A binder for this site on the calcium-binding protein must grip a surface made mostly of loops and a short stretch of helix, where greasy, polar and charged groups lie side by side. Covering nonpolar atoms is generally favorable, but each polar group stripped of water needs a new partner.

The target sequence: MAYSTSNPPVLITQGIAGFRIWKYESVDAATLVRVSGYFTNGWQLGMRANDIVFVTDTDSSNGTTIHTVNSASSSGVDLTDGLAVGTTDTD

The starting binder, a nanobody: EVQLVESGGGVVQPGGSLRLSCAASGSILRINATAWYRQAPGKQRELVALIDRKGFIDSADSVKGRFTISRVNAKDTVYLQMNSLRPEDTALYYCYMLILSYGGYYHYWGQGTLVTVSS

This is the structural model for those sequences.
Amino acid sequence: MAYSTSNPPVLITQGIAGFRIWKYESVDAATLVRVSGYFTNGWQLGMRANDIVFVTDTDSSNGTTIHTVNSASSSGVDLTDGLAVGTTDTD
Amino acid sequence: EVQLVESGGGVVQPGGSLRLSCAASGSILRINATAWYRQAPGKQRELVALIDRKGFIDSADSVKGRFTISRVNAKDTVYLQMNSLRPEDTALYYCYMLILSYGGYYHYWGQGTLVTVSS
Repeated sequence: MAYSTSNPPVLITQGIAGFRIWKYESVDAATLVRVSGYFTNGWQLGMRANDIVFVTDTDSSNGTTIHTVNSASSSGVDLTDGLAVGTTDTD
Repeated sequence: EVQLVESGGGVVQPGGSLRLSCAASGSILRINATAWYRQAPGKQRELVALIDRKGFIDSADSVKGRFTISRVNAKDTVYLQMNSLRPEDTALYYCYMLILSYGGYYHYWGQGTLVTVSS
């Protein structure tokens, strides 16, 4: 299920000092979500370079990766490759 | 406007092989990602394999070592080579592309090609 503007990334901070943190959940793998142009309306939503995006893939083990917005313009938003959040639970 | 057309689906015995093809036509400036998804009856559509513009490849754990995604550099065509097929691979296989066209980026899907693995 690819990106739909009905399931947008959601801003979870008030954008202090030009810095924003976003949440995005989908069944899509982070390796697709990070591809330039994936967020077709990201600029209009307010995404800018150096923002942080938490990407959760809901169709596997709910894996979350953390990305920086590498570039953003009206022509597209690109995320960095990302850093996986560990999913191991040994308690 | 872009159209994706899949081909290569069919009926095959367990252990067999198939190669799926997906051809894109229309107003394409650049393809940033190409993938194959599949949907078995009663299940959610899942990613099978992805290749991005820089050549990075990702695939589902269930198909690693058995399925290979590739593209031709002239490049409006992507393939999925499926080896060592199992009954669990039975599904409708969809081609997906993230394409830059006039007016911006768009997510395109094919109509699907059926793969049936049964004895």

Numbering is sequential along each chain and follows no antibody scheme. All structures and binding outcomes here are computed, not measured. Each variant is built on and compared with the template, the best design so far.

Problem: What does N32F+L50S do to the starting binder?

Solution: Predicted affinity falls sharply. In CDR1, Phe32 rests against target Val35 and Ser36 but lacks Asn32's hydrogen bond to the Ser36 backbone. In CDR2, Ser50 only grazes target Leu32, which Leu50 covered, and binder Asp58 loses its hydrogen bond to target Thr31. Either mutation could be responsible.

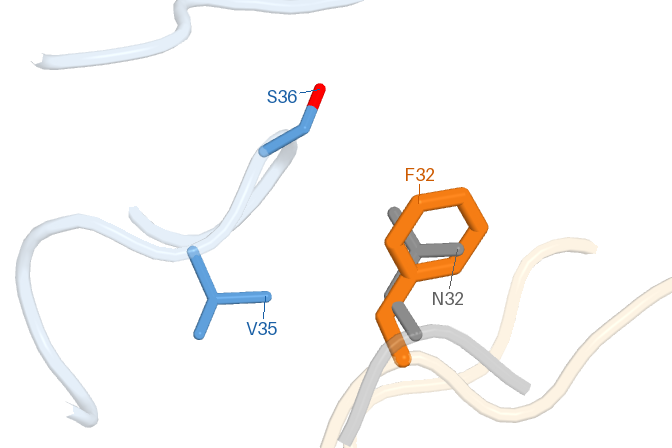
N32F, with the old side chain gray, the new one orange, and target Val35 and Ser36 blue. In every panel, a dashed line is a polar contact in that particular model; a bond that most other predictions lack is treated as absent in the text.

Problem: How does H107I, in CDR3, fare?

Solution: Predicted binding is far weaker. His107 touches target Ala2, Tyr3 and Tyr38 and hydrogen-bonds to the Tyr38 backbone. The variant cannot be placed reliably on the target, perhaps because an isoleucine side chain cannot supply that bond.

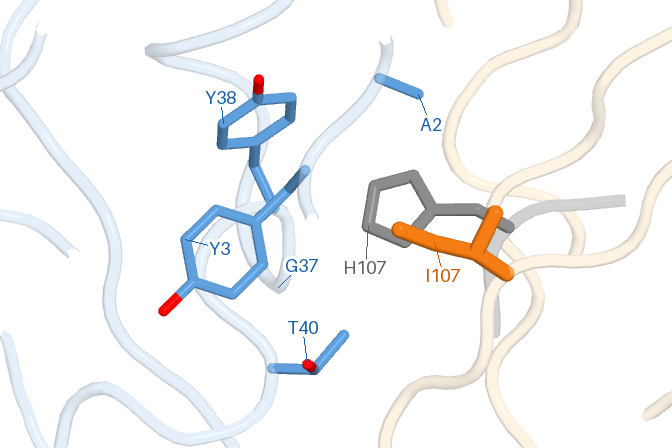
H107I with target Ala2, Tyr3 and Tyr38.

Problem: What follows from the CDR2 charge reversal R53D?

Solution: Predicted affinity is essentially unchanged, and the template stays. Neither side chain keeps a lasting contact with the target, which probably explains the indifference.

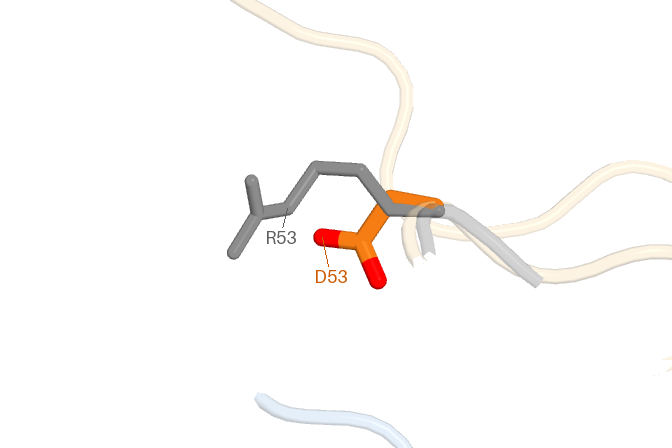
R53D, with no target residue near enough to draw.

Problem: What is the effect of N32Q+F56L?

Solution: The pair is expected to reduce affinity. Gln32 preserves the bond to the target's Ser36 backbone, while in CDR2 Leu56 keeps Phe56's contact with target Thr31 but not Arg34. The cost could lie in that loss or in glutamine's extra flexibility.

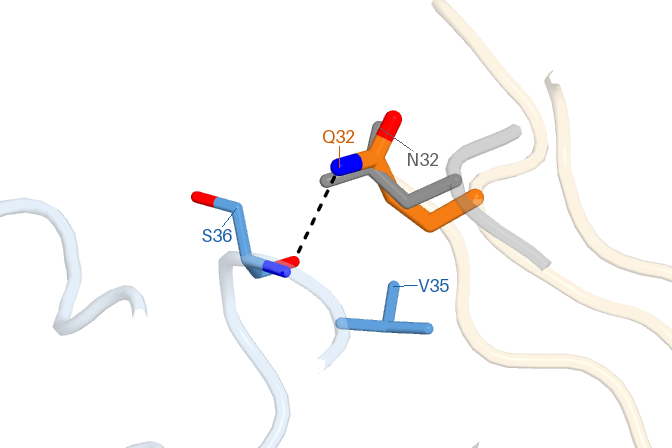
N32Q beside target Val35 and Ser36.

Problem: How does CDR3 respond to L98I+G104H?

Solution: Predicted affinity rises, and this variant becomes the template. Ile98 retains target Gly37 and Tyr38 but leaves Val35, and His104 brushes target Ser74 and Ser75, where glycine made no lasting contact. Binder Tyr37 and Leu47 now meet target Ala2 and Leu32, respectively. A subtle reseating may explain the gain, though neither mutation is isolated.

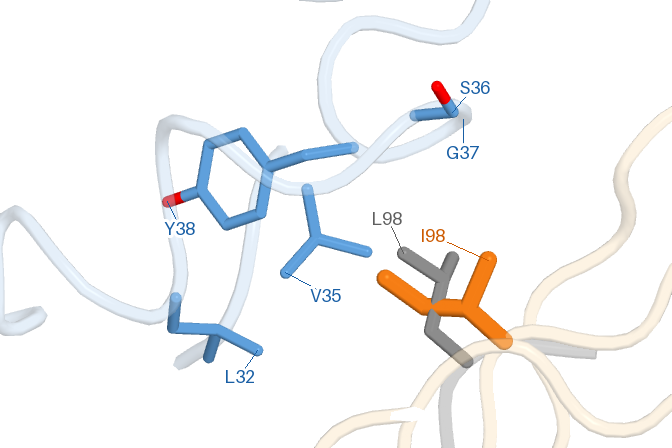
L98I among target Val35, Gly37 and Tyr38.

Problem: What happens when D52N+D58N turns two CDR2 acids into amides?

Solution: The modelled interaction gets weaker. Asn52, like Asp52, only skims the target. Asn58 still lies against target Thr31 but loses the hydrogen bond, suggesting that this threonine prefers a carboxylate partner. Binder Leu47 and Phe56 also lose contacts with the target helix.

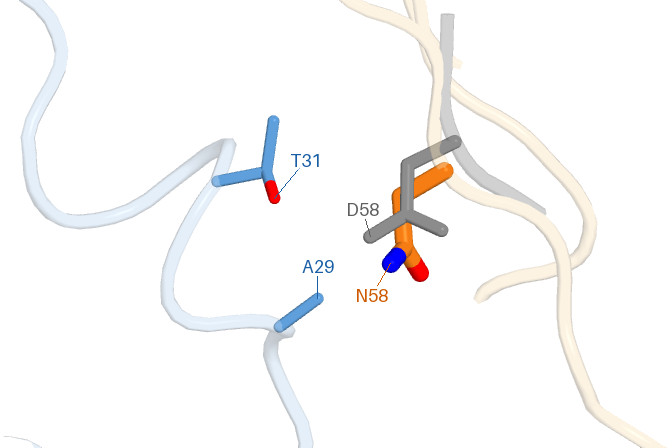
D58N near target Ala29 and Thr31.

Problem: Where does D52N+Y105D lead?

Solution: Predicted affinity decreases steeply, and no dependable complex emerges. In the template, CDR3's Tyr105 lies over target Ser36, Gly37 and Gly76. Burying a charge against these uncharged residues is plausibly costly, although D52N may contribute.

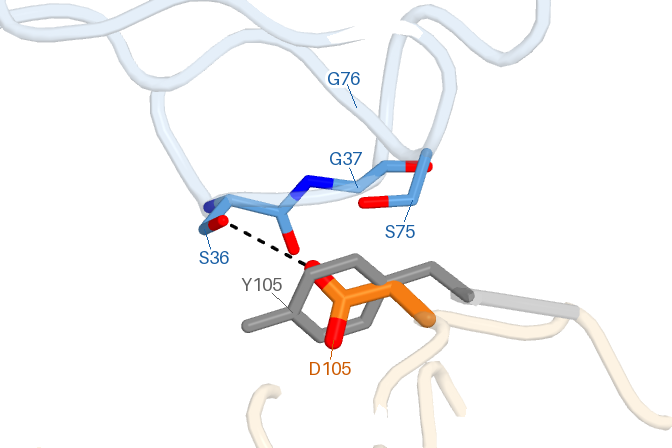
Y105D with target Ser36, Gly37 and Gly76.

Problem: What about L50R+Y105V?

Solution: Predicted binding is much weaker, and the binding geometry is uncertain. Leu50 normally sits on target Thr31 and Leu32, where a long, charged arginine may fit badly. The share due to replacing the Tyr105 ring cannot be separated.

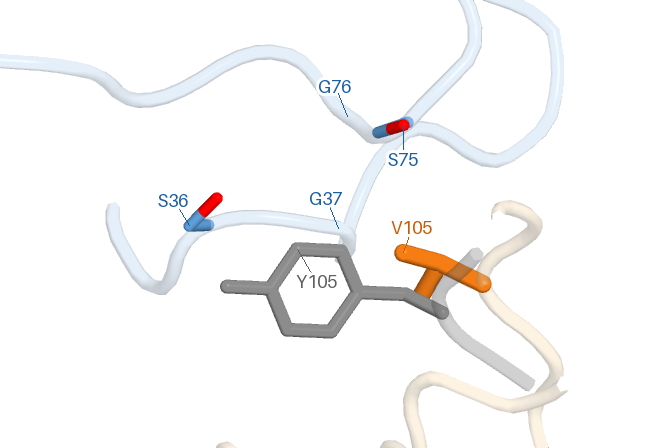
Y105V facing target Ser36, Gly37 and Gly76.

Problem: What does F56T do on its own?

Solution: Predicted affinity holds about level, and the template is kept. Phe56's contact with target Thr31 gives way to a glancing touch of Thr56 on target Arg34, so the ring seems dispensable here.

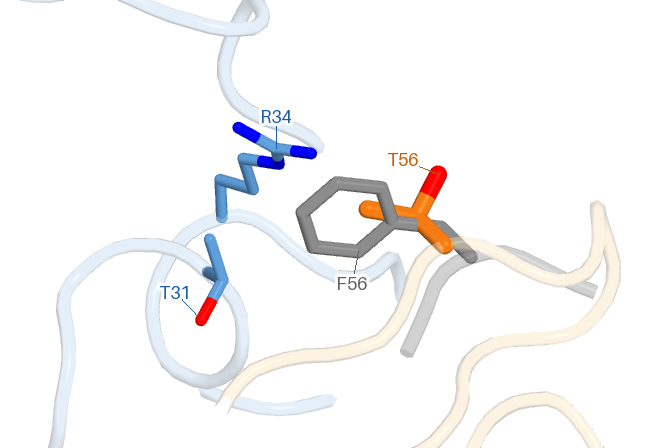
F56T beside target Thr31 and Arg34.

Problem: How does F56L+Y105W compare with the template?

Solution: Predicted affinity falls. Leu56 still reaches target Thr31, but Trp105 retains only target Gly37, giving up Ser36 and Gly76. The bigger ring may sit awkwardly there, though F56L could also matter.

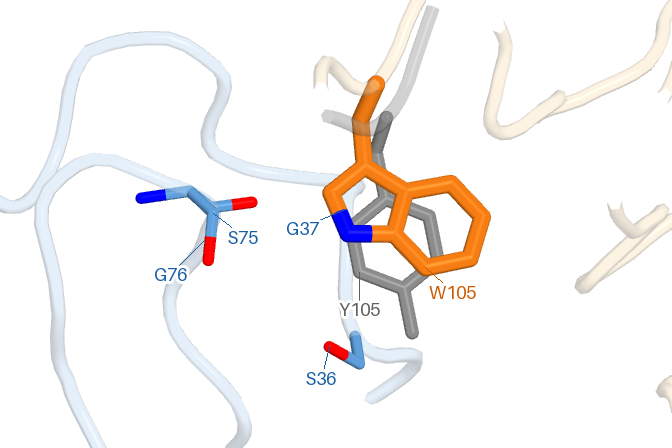
Y105W near target Ser36, Gly37 and Gly76.

Problem: What comes of Y96W, at the base of CDR3?

Solution: This mutation is expected to enhance affinity, and it joins the template. Trp96 keeps the tyrosine's contacts with target Ala2 and Leu32 and adds target Tyr38, so its broader ring probably fills this nonpolar patch more fully. Binder Ile98 and His107 also regain target Val35 and Tyr3, respectively.

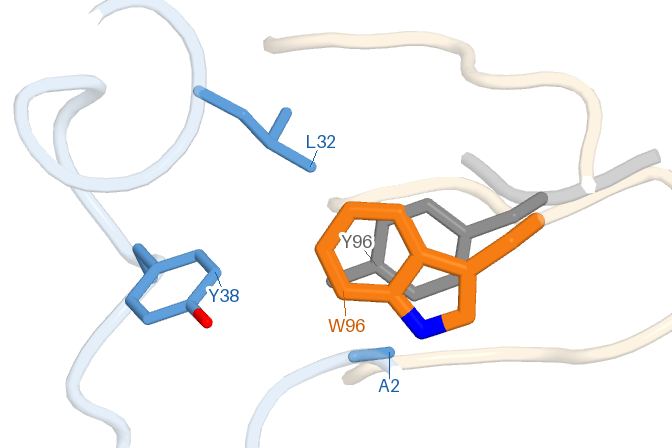
Y96W among target Ala2, Leu32 and Tyr38.

Problem: What does A35I+G103H bring?

Solution: The modelled interaction gets far weaker. In CDR1, Ile35 presses on target Leu32, which alanine hardly reached, while His103, like the glycine, only grazes target Ser75. Binder Leu47 loses target Ala29 and Leu32, and binder Tyr37 no longer rests on target Asp28. The added bulk may push the framework away.

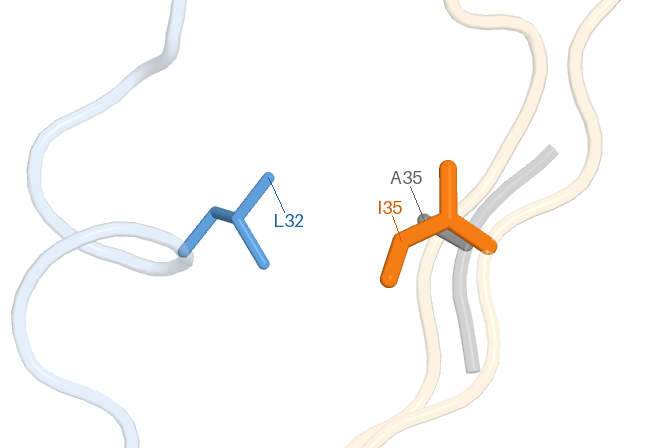
A35I next to target Leu32.

Problem: How does D52E+Y105V turn out?

Solution: Predicted affinity decreases. Glu52 turns a marginal contact into a salt bridge with target Arg34 and leans on Val35, while Val105 trades target Gly76 for Thr40 and Ser75. However, binder Tyr37 loses target Ala2 and its hydrogen bond to target Asp28, which may outweigh those gains.

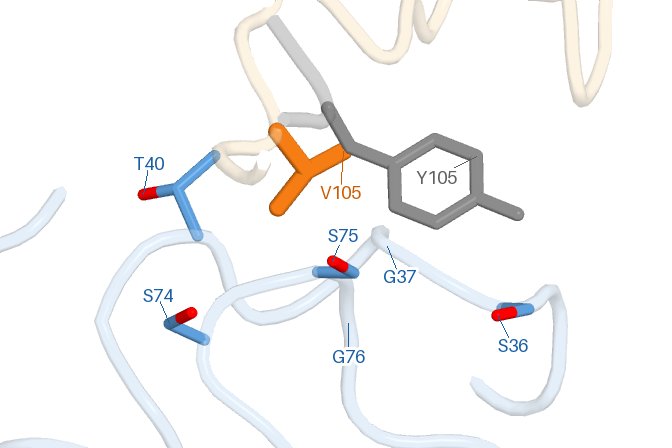
Y105V with target Gly37, Thr40 and Ser75.

Problem: What is the result of A33D, in CDR1?

Solution: It is expected to reduce affinity greatly, and no trustworthy bound arrangement is found. Ala33 lies just within reach of target Leu32 and Val35, greasy neighbors that probably cannot repay a carboxylate for its lost water.

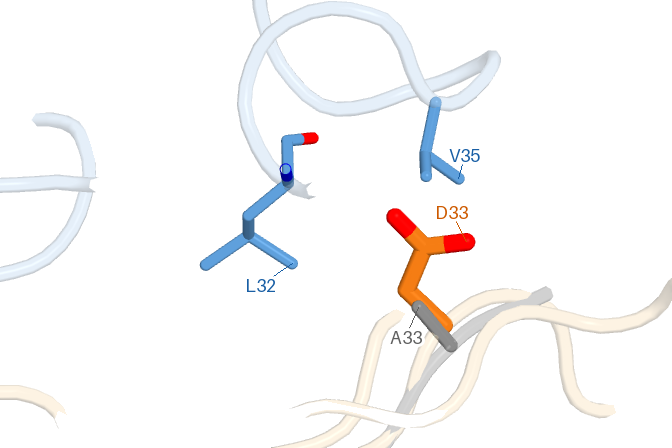
A33D laid onto the earlier design's pose, with target Leu32 and Val35.

Problem: What changes with L50H+Y105I?

Solution: Predicted binding is weaker. His50 keeps leucine's contacts and adds hydrogen bonds to target Thr31 and the Leu32 backbone, but binder Asp58 loses its own bond to Thr31. Ile105 holds target Gly37 and drops Gly76. The new bonds may not cover these losses and the burial of a polar ring.

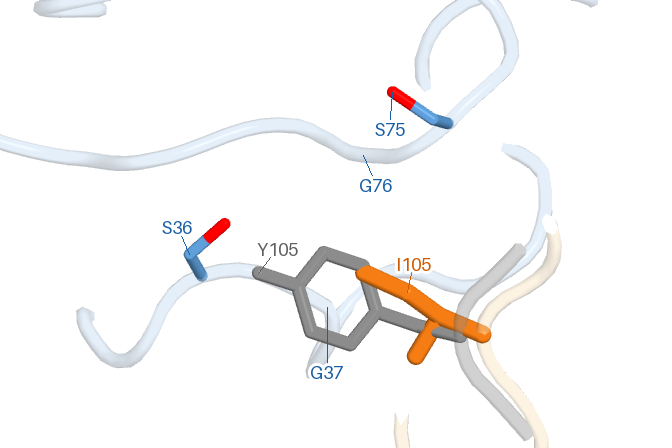
Y105I beside target Gly37 and Gly76.

Problem: How does I57T+Y105P fare?

Solution: Predicted affinity increases, and both mutations enter the template. Pro105 keeps target Gly37 and exchanges Gly76 for Thr40 and Ser75, while binder Leu100 also reaches Ser75. Val105 made the same contacts in a losing variant, so these alone do not explain the result. Proline may stiffen CDR3, or Thr57 may help indirectly, since neither it nor Ile57 steadily touches the target.

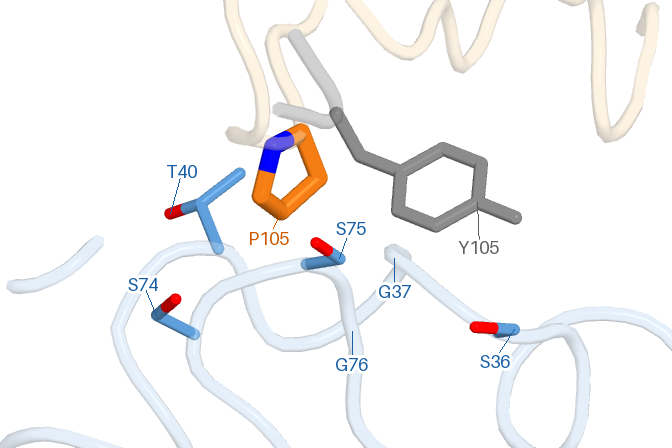
Y105P among target Gly37, Thr40 and Ser75.

The best design overall carries I57T+Y96W+L98I+G104H+Y105P. Its interface is modelled with confidence, and its predicted binding is far stronger than the starting binder's.

Its sequence: EVQLVESGGGVVQPGGSLRLSCAASGSILRINATAWYRQAPGKQRELVALIDRKGFTDSADSVKGRFTISRVNAKDTVYLQMNSLRPEDTALYYCWMIILSYGHPYHYWGQGTLVTVSS

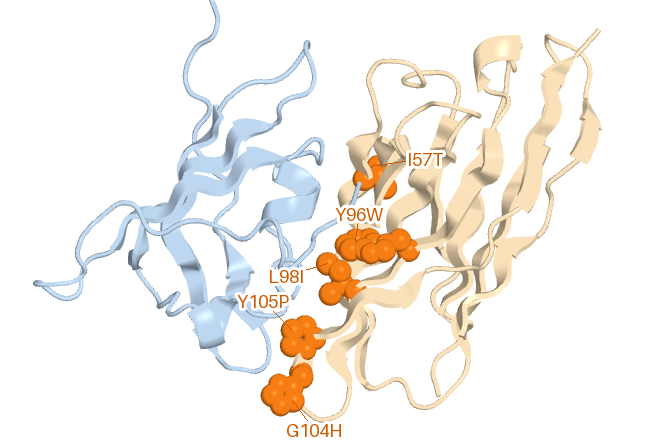
The final complex, with the target pale blue, the binder pale orange and the changed side chains as orange spheres.

For this target, the predictions favor a nonpolar center over its Leu32, Val35 and Tyr38. The binder supplies a broad aromatic at 96, the only gain traced to a single mutation, together with aliphatic Leu47, Leu50 and Ile98 and small residues at 33 and 35. Compact Pro105 appears to suit the surface at target Gly37, Thr40 and Ser75.

Around that center, the predictions favor keeping the hydrogen bonds from binder His107 to the target's Gly37 and Tyr38 backbone, from binder Asn32 to the target's Ser36 backbone, from binder Tyr37 to target Asp28, and from binder Asp58 to target Thr31. Binder positions 53 and 56 tolerate at least some change.

The predictions argue against an acid at binder position 33 and isoleucine at 107. With less certainty, because the mutations come in pairs, they also disfavor polar or charged residues at 50, bulk at 35, and aspartate or tryptophan at 105. A new salt bridge or hydrogen bond deserves caution whenever an existing one disappears alongside it.